# Substitutions in a minibinder against a DUF5615 domain-containing protein

The target is a DUF5615 domain-containing protein.

Target sequence: MKFLIDECLSPDLAKLARERGYPESSHVRWLGLAGAKDHVVTRRAVDDGYVLVTHNTADFRELYGREEVHVGLVAFNTAPGLMSLDFQLRLFLLALSELGGEEAWNEVLEITVNAGRVVTIDRFDLPE

Starting binder sequence: SEVERRAKLALANAAEFAKEAFGPSEDTVVTVIVKYNKGGEDRVYELRATIREWRELREEVLR

Predicted starting complex, target first:
């Protein structure tokens, strides 16, 4: 399993993934995709077998809904002002724990944290 | 069941995240919702508890 961290998230998530046993993990900036459109990022992740990690849930859900086969999408939804580097790292660690080191074909993992301290972990198939 | 076991583990992992993310107060209330929507079946598990109560539950799950 390897992760591709979207541009909206810190490259430190890719470093953390490498430290946690996913040495092929990367960030879109490291692959020369800085500023790339979401469909370009999706194409790269799907074709190269990356689990994409993003904070831009709505756009990537739509794109992944059109893919026949992919190895996973991880999306974070957080209340405004919560998305510090430390919070990103903690969210990603939670995602890694939930995945348990295994790819799940055509699965989305969404983690939502609202201002009322409600944490939602949602795993579902896409395309449905 | 395996789905229930996975849901309990997800709740325990989320509790650890909440403790670290929302600070050290044992009396802070955190709600965790775990959803699995696979093969046309919806499973929803929800628990609302203080950090102290979450820690006790996590210890039970991981026993």
């Amino acid at each position: 399993m390897k992760f591709l961290i979207d541009e909206c998230l810190s490259p430190d998530l890719a470093k953390l993934a490498r430290e946690r046993g996913y040495p092929e993990s990367s960030h879109v900036r490291w692959l020369g995709l800085a500023g790339a459109k979401d469909h370009v990022v999706t194409r790269r992740a799907v074709d190269d077998g990356y689990v994409l990690v993003t904070h831009n849930t709505a756009d990537f859900r739509e794109l992944y809904g059109r893919e026949e086969v992919h190895v996973g999408l991880v999306a974070f939804n957080t209340a405004p002002g919560l998305m510090s580097l430390d919070f990103q790292l903690r969210l990603f660690l939670l995602a890694l724990s939930e995945l348990g080191g295994e790819e799940a074909w055509n699965e989305v993992l969404e983690i939502t944290v609202n201002a009322g301290r409600v944490v939602t972990i949602d795993r579902f198939d896409l395309p449905e | 069941s395996e789905v229930e076991r996975r849901a309990k583990l997800a709740l325990a992992n989320a509790a650890e995240f909440a403790k670290e993310a929302f600070g050290p107060s044992e009396d802070t209330v955190v709600t965790v919702i775990v959803k699995y929507n696979k093969g046309g079946e919806d499973r929803v598990y929800e628990l609302r508890a203080t950090i102290r109560e979450w820690r006790e539950l996590r210890e039970e799950v991981l026993r």

All structures and outcomes described here are computed predictions, and none comes from an experiment.

## Round 1: Phe22 to Glu

Problem: Phe22, in the binder's first helix, rests against the target's Val113 and Arg117. What does glutamate do here?

Solution: Predicted affinity falls, and the starting design remains the running best. Glu22 forms a salt bridge with Arg117 but gives up the ring's packing, and binder Phe17 loses contact with target Val119. The charge pair probably cannot repay the lost nonpolar contact.

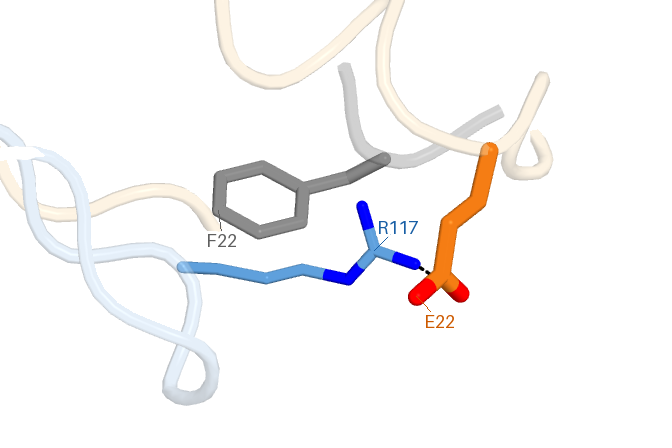
Phe22 to Glu beside target Arg117, with the old binder overlaid on the new pose, the old side chain gray, the new one orange and the target blue. The close-ups each come from a single predicted structure, whose polar contacts are dashed; the text goes by what most predictions agree on, which may be fewer bonds.

## Round 2: Ile33 to Tyr

Problem: Ile33, in the binder's first strand, touches target Val118 and Thr120 and makes backbone hydrogen bonds with target Val119 and Ile121. How does tyrosine fare?

Solution: Predicted affinity is about the same, so Ile33 stays. Tyrosine keeps the same contacts, plausibly because pairing between backbones depends little on this side chain.

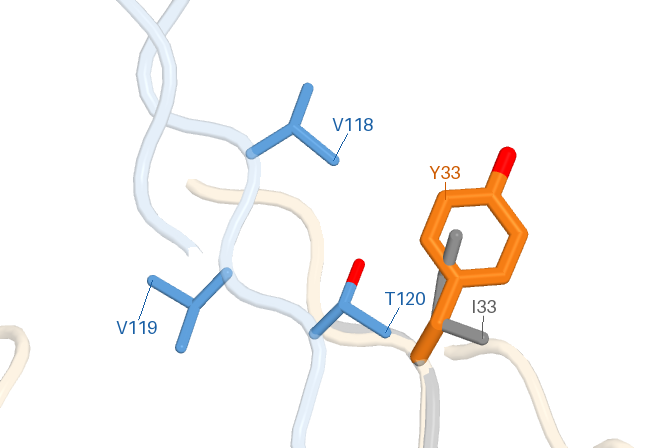
Ile33 to Tyr, with target Val118, Val119 and Thr120.

## Round 3: Val32 to Ile

Problem: Val32, on the same binder strand, only grazes target Val119. Does an extra carbon matter?

Solution: The substitution is predicted to strengthen binding and joins the running best. Ile32 also just grazes Val119, so the contacts do not explain the gain.

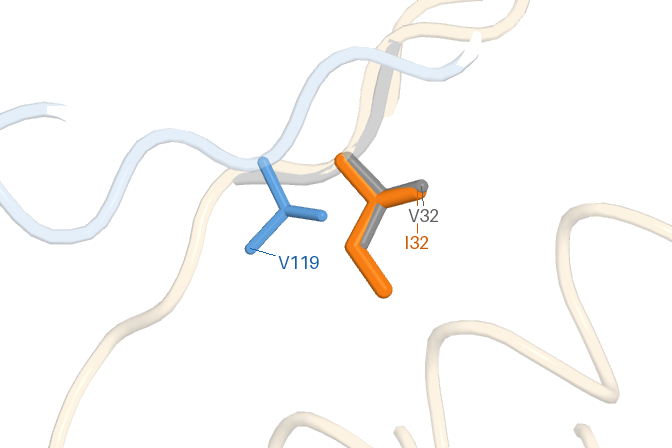
Val32 to Ile, with target Val119.

## Round 4: Val29 to Pro

Problem: Val29, at the start of the binder's first strand, lightly brushes target Arg117. What follows from placing proline here?

Solution: Predicted binding hardly changes, and Val29 is retained. Proline makes the same faint contact, and its constrained backbone may be tolerated because it sits at the strand's edge.

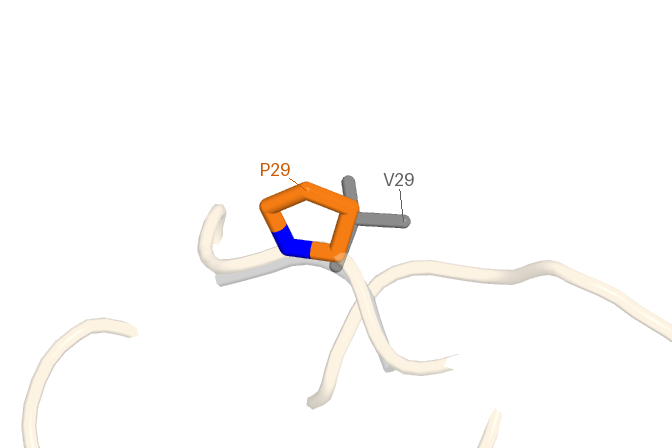
Val29 to Pro, with no target residue near enough to draw.

## Round 5: Ala21 to Gly

Problem: Ala21, in the binder's first helix, sits against target Phe87. What happens without its methyl group?

Solution: Glycine is predicted to destabilize the complex and is set aside. It loses Phe87 and only skims target Arg90. The missing nonpolar contact and glycine's low helix propensity are both plausible causes.

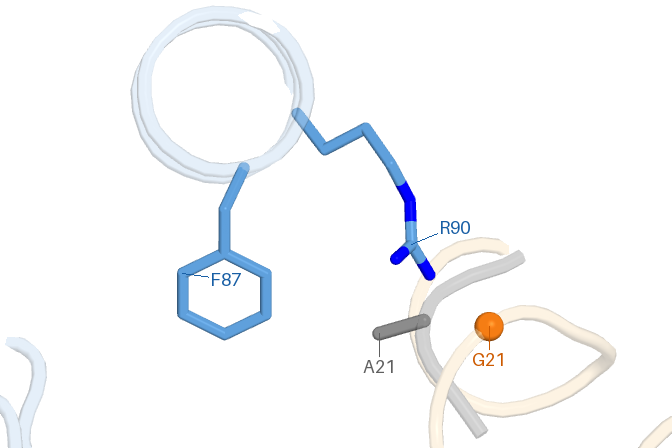
Ala21 to Gly, with target Phe87 and Arg90.

## Round 6: Phe17 to Trp

Problem: Phe17, in the binder's first helix, nestles among target Phe87, Arg90, Leu91, Leu94, Val113 and Val119. How does a larger ring fare?

Solution: Predicted affinity falls, so Phe17 stays. Tryptophan reaches the same residues and adds a hydrogen bond to the Arg90 backbone. Nearby, binder Asn13 trades its hydrogen bond to target Glu98 for one to target Ser97. The larger ring may fit this pocket less comfortably and nudge the helix.

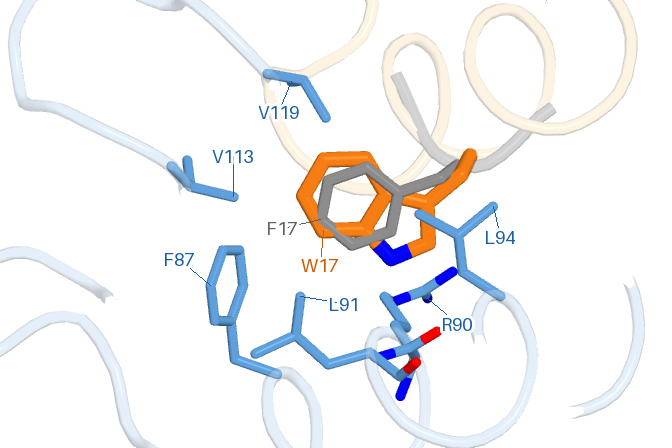
Phe17 to Trp among target Phe87, Arg90, Leu91, Leu94, Val113 and Val119.

## Round 7: Phe17 to Gly

Problem: Binder Phe17 occupies that largely hydrophobic pocket between the target's helix and strands. What if its side chain is removed?

Solution: The substitution is predicted to weaken binding greatly and is not kept. Gly17 retains only faint contact with target Phe87 and Arg90. Leaving the pocket unfilled probably forfeits much of the interface's hydrophobic burial.

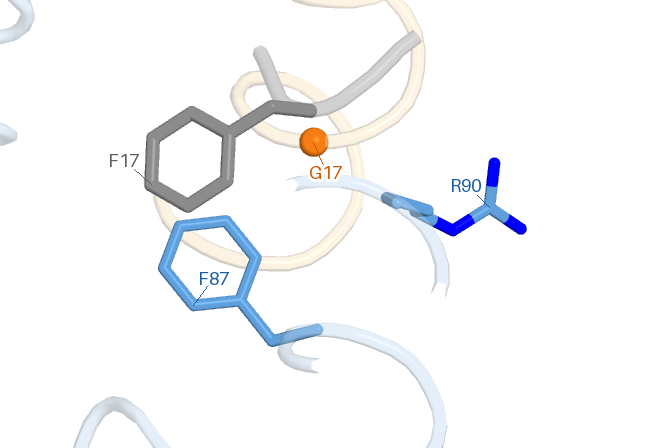
Phe17 to Gly near target Phe87 and Arg90, with the old binder overlaid on the new pose.

## Round 8: Ala10 to Ile

Problem: Ala10, in the binder's first helix, scarcely reaches target Glu98 and Ile121. What does a bulkier hydrophobic residue do?

Solution: Isoleucine is predicted to weaken binding, so Ala10 remains. Ile10 presses against Glu98, which loses its hydrogen bond with binder Asn13. Crowding a carboxylate with a nonpolar group may be the cost.

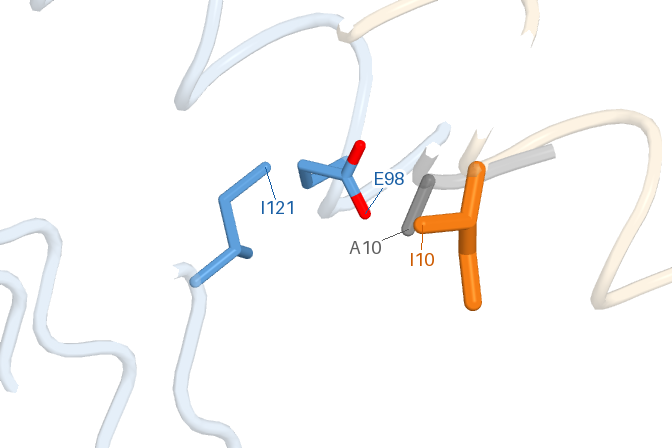
Ala10 to Ile, with target Glu98 and Ile121.

## Round 9: Val34 to Leu

Problem: Val34, in the binder's first strand, makes marginal contact with target Ile121. Does leucine's longer reach matter?

Solution: Predicted affinity stays about level, and the running best is unchanged. Leu34 settles against Ile121, while the hydrogen bond between binder Asn13 and target Glu98 disappears. The two effects may offset each other.

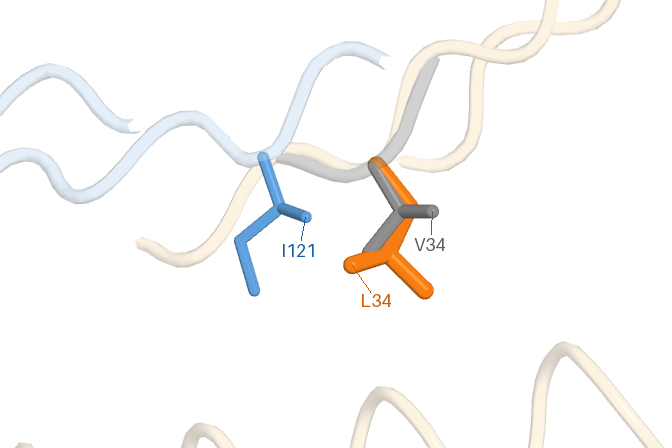
Val34 to Leu, with target Ile121.

## Round 10: Phe17 to Asp

Problem: The ring of binder Phe17 touches target Arg90 as well as the pocket's nonpolar residues. How does an acidic side chain fare?

Solution: Predicted affinity falls sharply, and Phe17 is kept. The binder cannot be placed reliably, so no new contacts can be described. Burying a charge among hydrophobic residues is likely to be costly, on top of losing the ring.

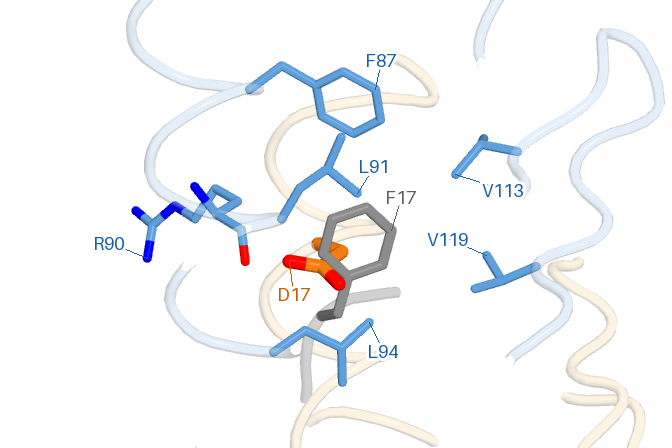
Phe17 to Asp, with target Phe87, Arg90, Leu91, Leu94, Val113 and Val119.

## Round 11: Lys38 to Arg

Problem: Lys38, at the end of the binder's first strand, forms salt bridges with target Glu107 and Asp125. What does arginine change?

Solution: Predicted binding is much the same, so Lys38 stays. Arginine keeps the bridges, lies against target Glu107, Arg123, Phe124 and Asp125, and hydrogen-bonds to the backbone of target Trp105. These added contacts bring no evident benefit.

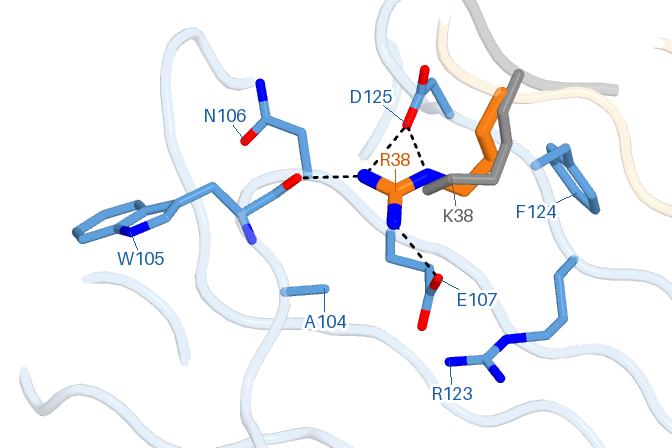
Lys38 to Arg, with target residues including Trp105, Glu107, Arg123, Phe124 and Asp125.

## Round 12: Tyr36 to Arg

Problem: Tyr36, in the binder's first strand, leans on target Arg123. What is the effect of a positive charge here?

Solution: Predicted affinity barely moves, and Tyr36 is retained. Arg36 gains a salt bridge with target Glu98 but lies against the like-charged Arg123, and binder Asn13 loses its hydrogen bond to Glu98. Gains and losses may roughly cancel.

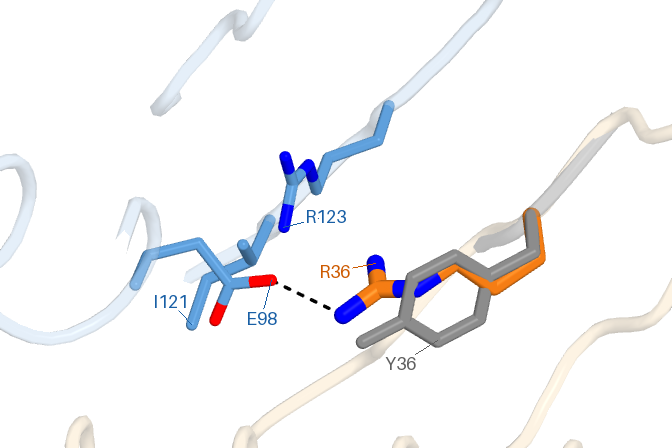
Tyr36 to Arg, with target Glu98, Ile121 and Arg123.

## Round 13: Ala21 to Asp

Problem: The methyl group of binder Ala21 meets target Phe87, with target Arg90 nearby. How does aspartate fare?

Solution: It is predicted to destabilize the complex severely and is dropped. Like glycine, Asp21 loses Phe87 and only skims Arg90. Binder Glu20 also loses its salt bridge with Arg90. A carboxylate probably suits the aromatic surface poorly and disturbs its neighbours.

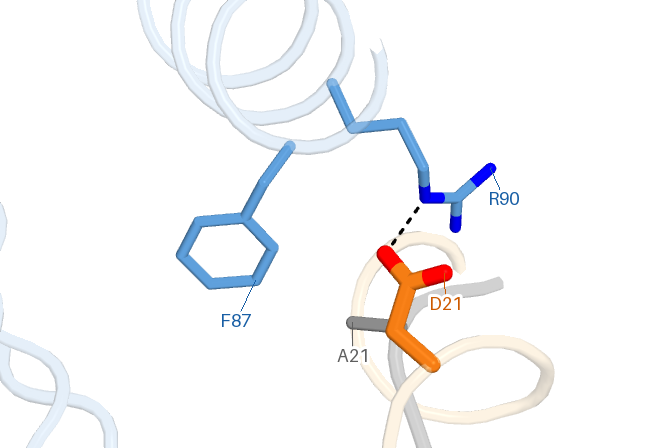
Ala21 to Asp, with target Phe87 and Arg90.

## Round 14: Pro24 to Leu

Problem: Pro24, in the loop after the binder's first helix, has no lasting contact with the target. What does leucine do there?

Solution: Predicted affinity rises sharply, and Leu24 joins Ile32 in the running best. Leucine itself only brushes target Arg117, but binder Ala14 now sits against target Leu94 and Ile121. Binder Asn13 loses contact with target Ser97 and Glu98, and binder Glu20 loses its packing against target Arg90. Releasing proline's constraint may let the helix settle more snugly on the hydrophobic surface.

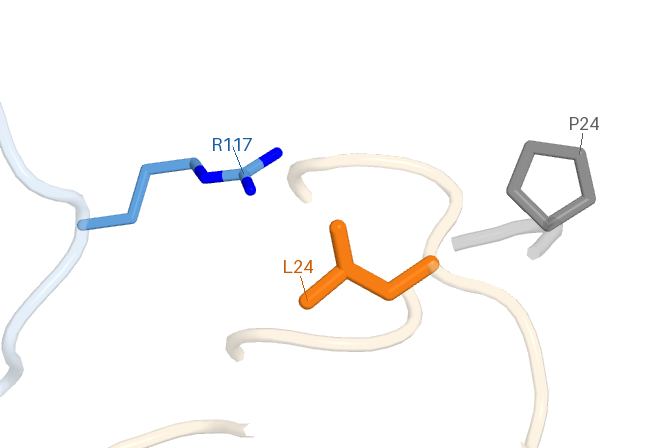
Pro24 to Leu, with target Arg117.

## Round 15: Trp54 to Phe

Problem: Trp54, in the binder's second helix, makes no consistent contact with the target. Does a smaller ring matter?

Solution: The substitution is predicted to stabilize the complex and is carried forward. Phe54 has no consistent target contact either. Binder Glu20 regains its packing against target Arg90, while binder Asn13 and Lys35 lose contacts with target Ser97 and Thr120, respectively. An effect on the binder's own fold is possible, but the contacts leave the gain unexplained.

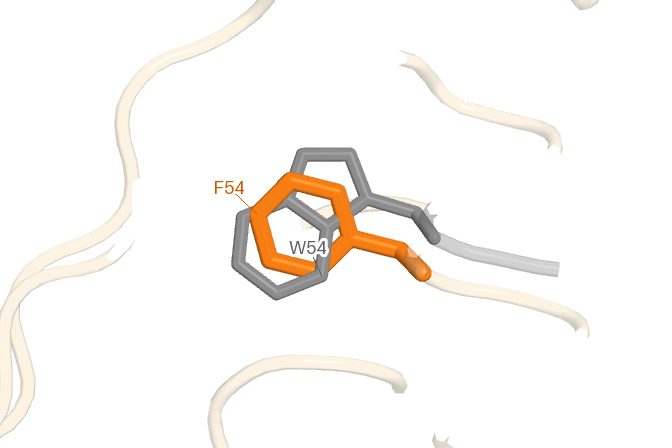
Trp54 to Phe, with no target residue near enough to draw.

## Round 16: Ile32 to Val

Problem: In the running best, binder Ile32 now rests against target Val119. What happens on returning to valine?

Solution: Predicted affinity is essentially unchanged, and Ile32 stays. Valine only grazes Val119, but binder Ala14 gains contact with that residue and may compensate. The advantage of isoleucine in round 3 seems to depend on the rest of the binder.

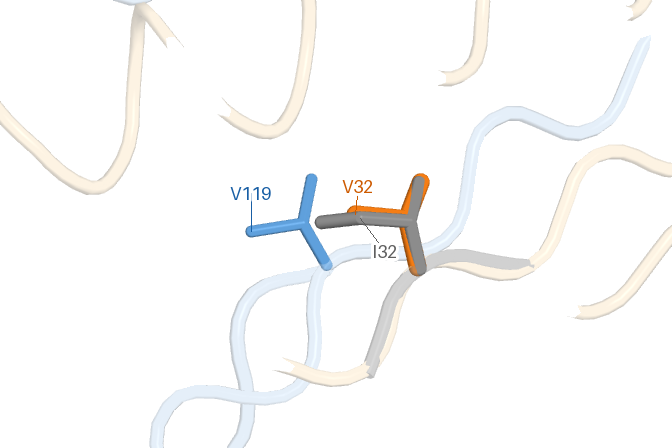
Ile32 to Val, with target Val119.

## Round 17: Lys38 to Tyr

Problem: Binder Lys38 still pairs with the charges of target Glu107 and Asp125. How does a neutral aromatic residue compare?

Solution: Predicted binding holds about steady, so Lys38 remains. Tyrosine gives up the salt bridges but lies against Glu107 and hydrogen-bonds to it. A positive charge appears dispensable when another polar contact replaces it.

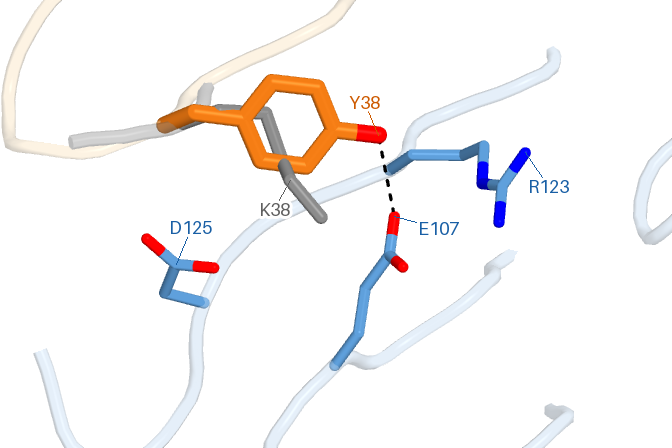
Lys38 to Tyr, with target Glu107, Arg123 and Asp125.

## Round 18: Thr31 to Trp

Problem: Thr31, in the binder's first strand, touches target Val118 and pairs with the backbone of target Val119. What does a much larger side chain do?

Solution: Predicted affinity shows no clear change, and Thr31 is kept. Tryptophan preserves the same contacts, which suggests that its extra bulk has room but finds little more to grip.

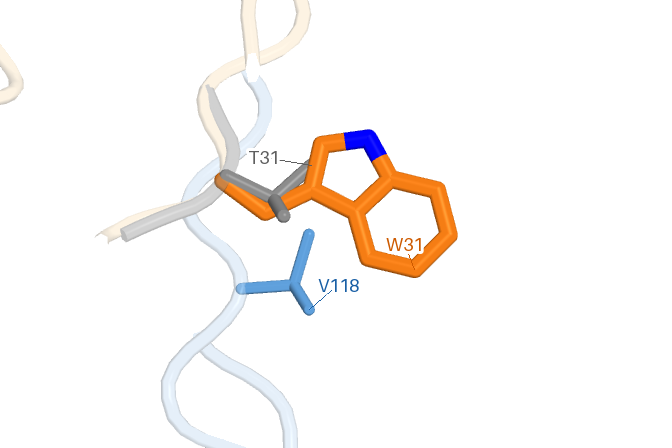
Thr31 to Trp, with target Val118.

## Round 19: Ile32 to Tyr

Problem: Ile32, next along the binder's strand, lies against target Val119. How does an aromatic ring fare here?

Solution: Tyrosine is predicted to weaken binding greatly and is not adopted. It still contacts Val119, but binder Ala14 shifts from target Leu94 and Ile121 to Val119, and binder Thr31 loses target Val118. The ring probably crowds a space that suits valine or isoleucine, displacing the helix.

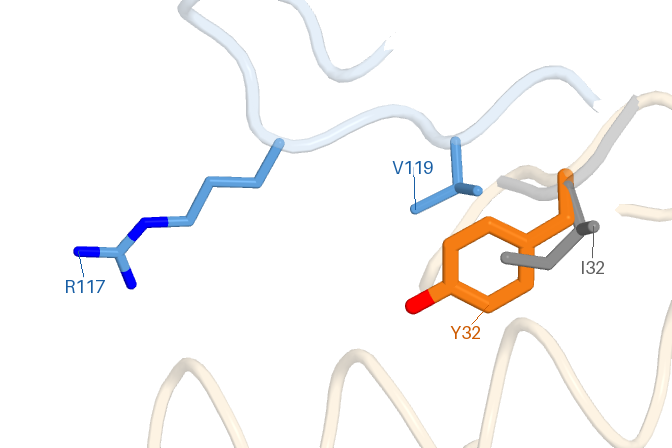
Ile32 to Tyr, with target Arg117 and Val119.

## The design with Val32 to Ile, Pro24 to Leu and Trp54 to Phe

The overall best is the design from round 15, which carries these three substitutions and is predicted to bind far more strongly than the start. Its interface is modelled with confidence.

Final binder sequence: SEVERRAKLALANAAEFAKEAFGLSEDTVVTIIVKYNKGGEDRVYELRATIREFRELREEVLR

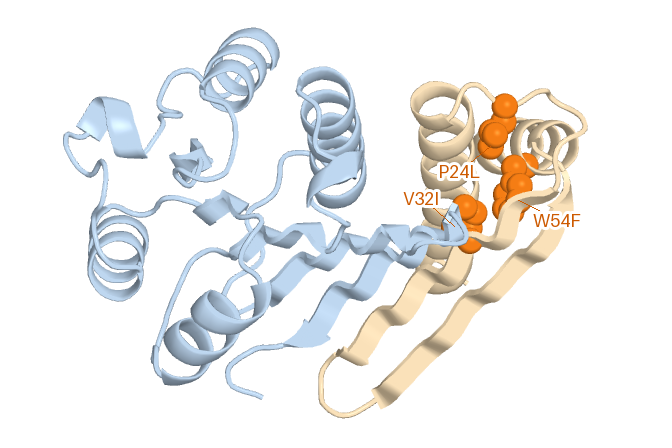
The whole final complex, with the target pale blue, the binder pale orange and the side chains that differ from the start as orange spheres.

## What this target wants from a binder

The predictions favor a helix that presents nonpolar side chains to the target's hydrophobic pocket. Binder Phe17 is the anchor: tryptophan lowers predicted affinity, and glycine or aspartate lowers it greatly. Binder Ala21 and Phe22 extend that patch over target Phe87 and Val113, while binder Glu20 pairs with target Arg90.

They also favor a binder strand, from Thr31 to Asn37, whose backbone pairs with the target from Val119 to Asp125. Binder positions 31, 33, 34, 36 and 38 tolerate the replacements tried, without clear gain. Position 32 is more selective and does best with a compact, branched side chain, isoleucine or valine. Away from the main contacts, the predictions prefer leucine at binder position 24 and phenylalanine at 54, probably for indirect reasons.

In the binder, the predictions argue against acidic residues at positions 17, 21 and 22, glycine at 17 or 21, and the added bulk of isoleucine at 10, tryptophan at 17 or tyrosine at 32.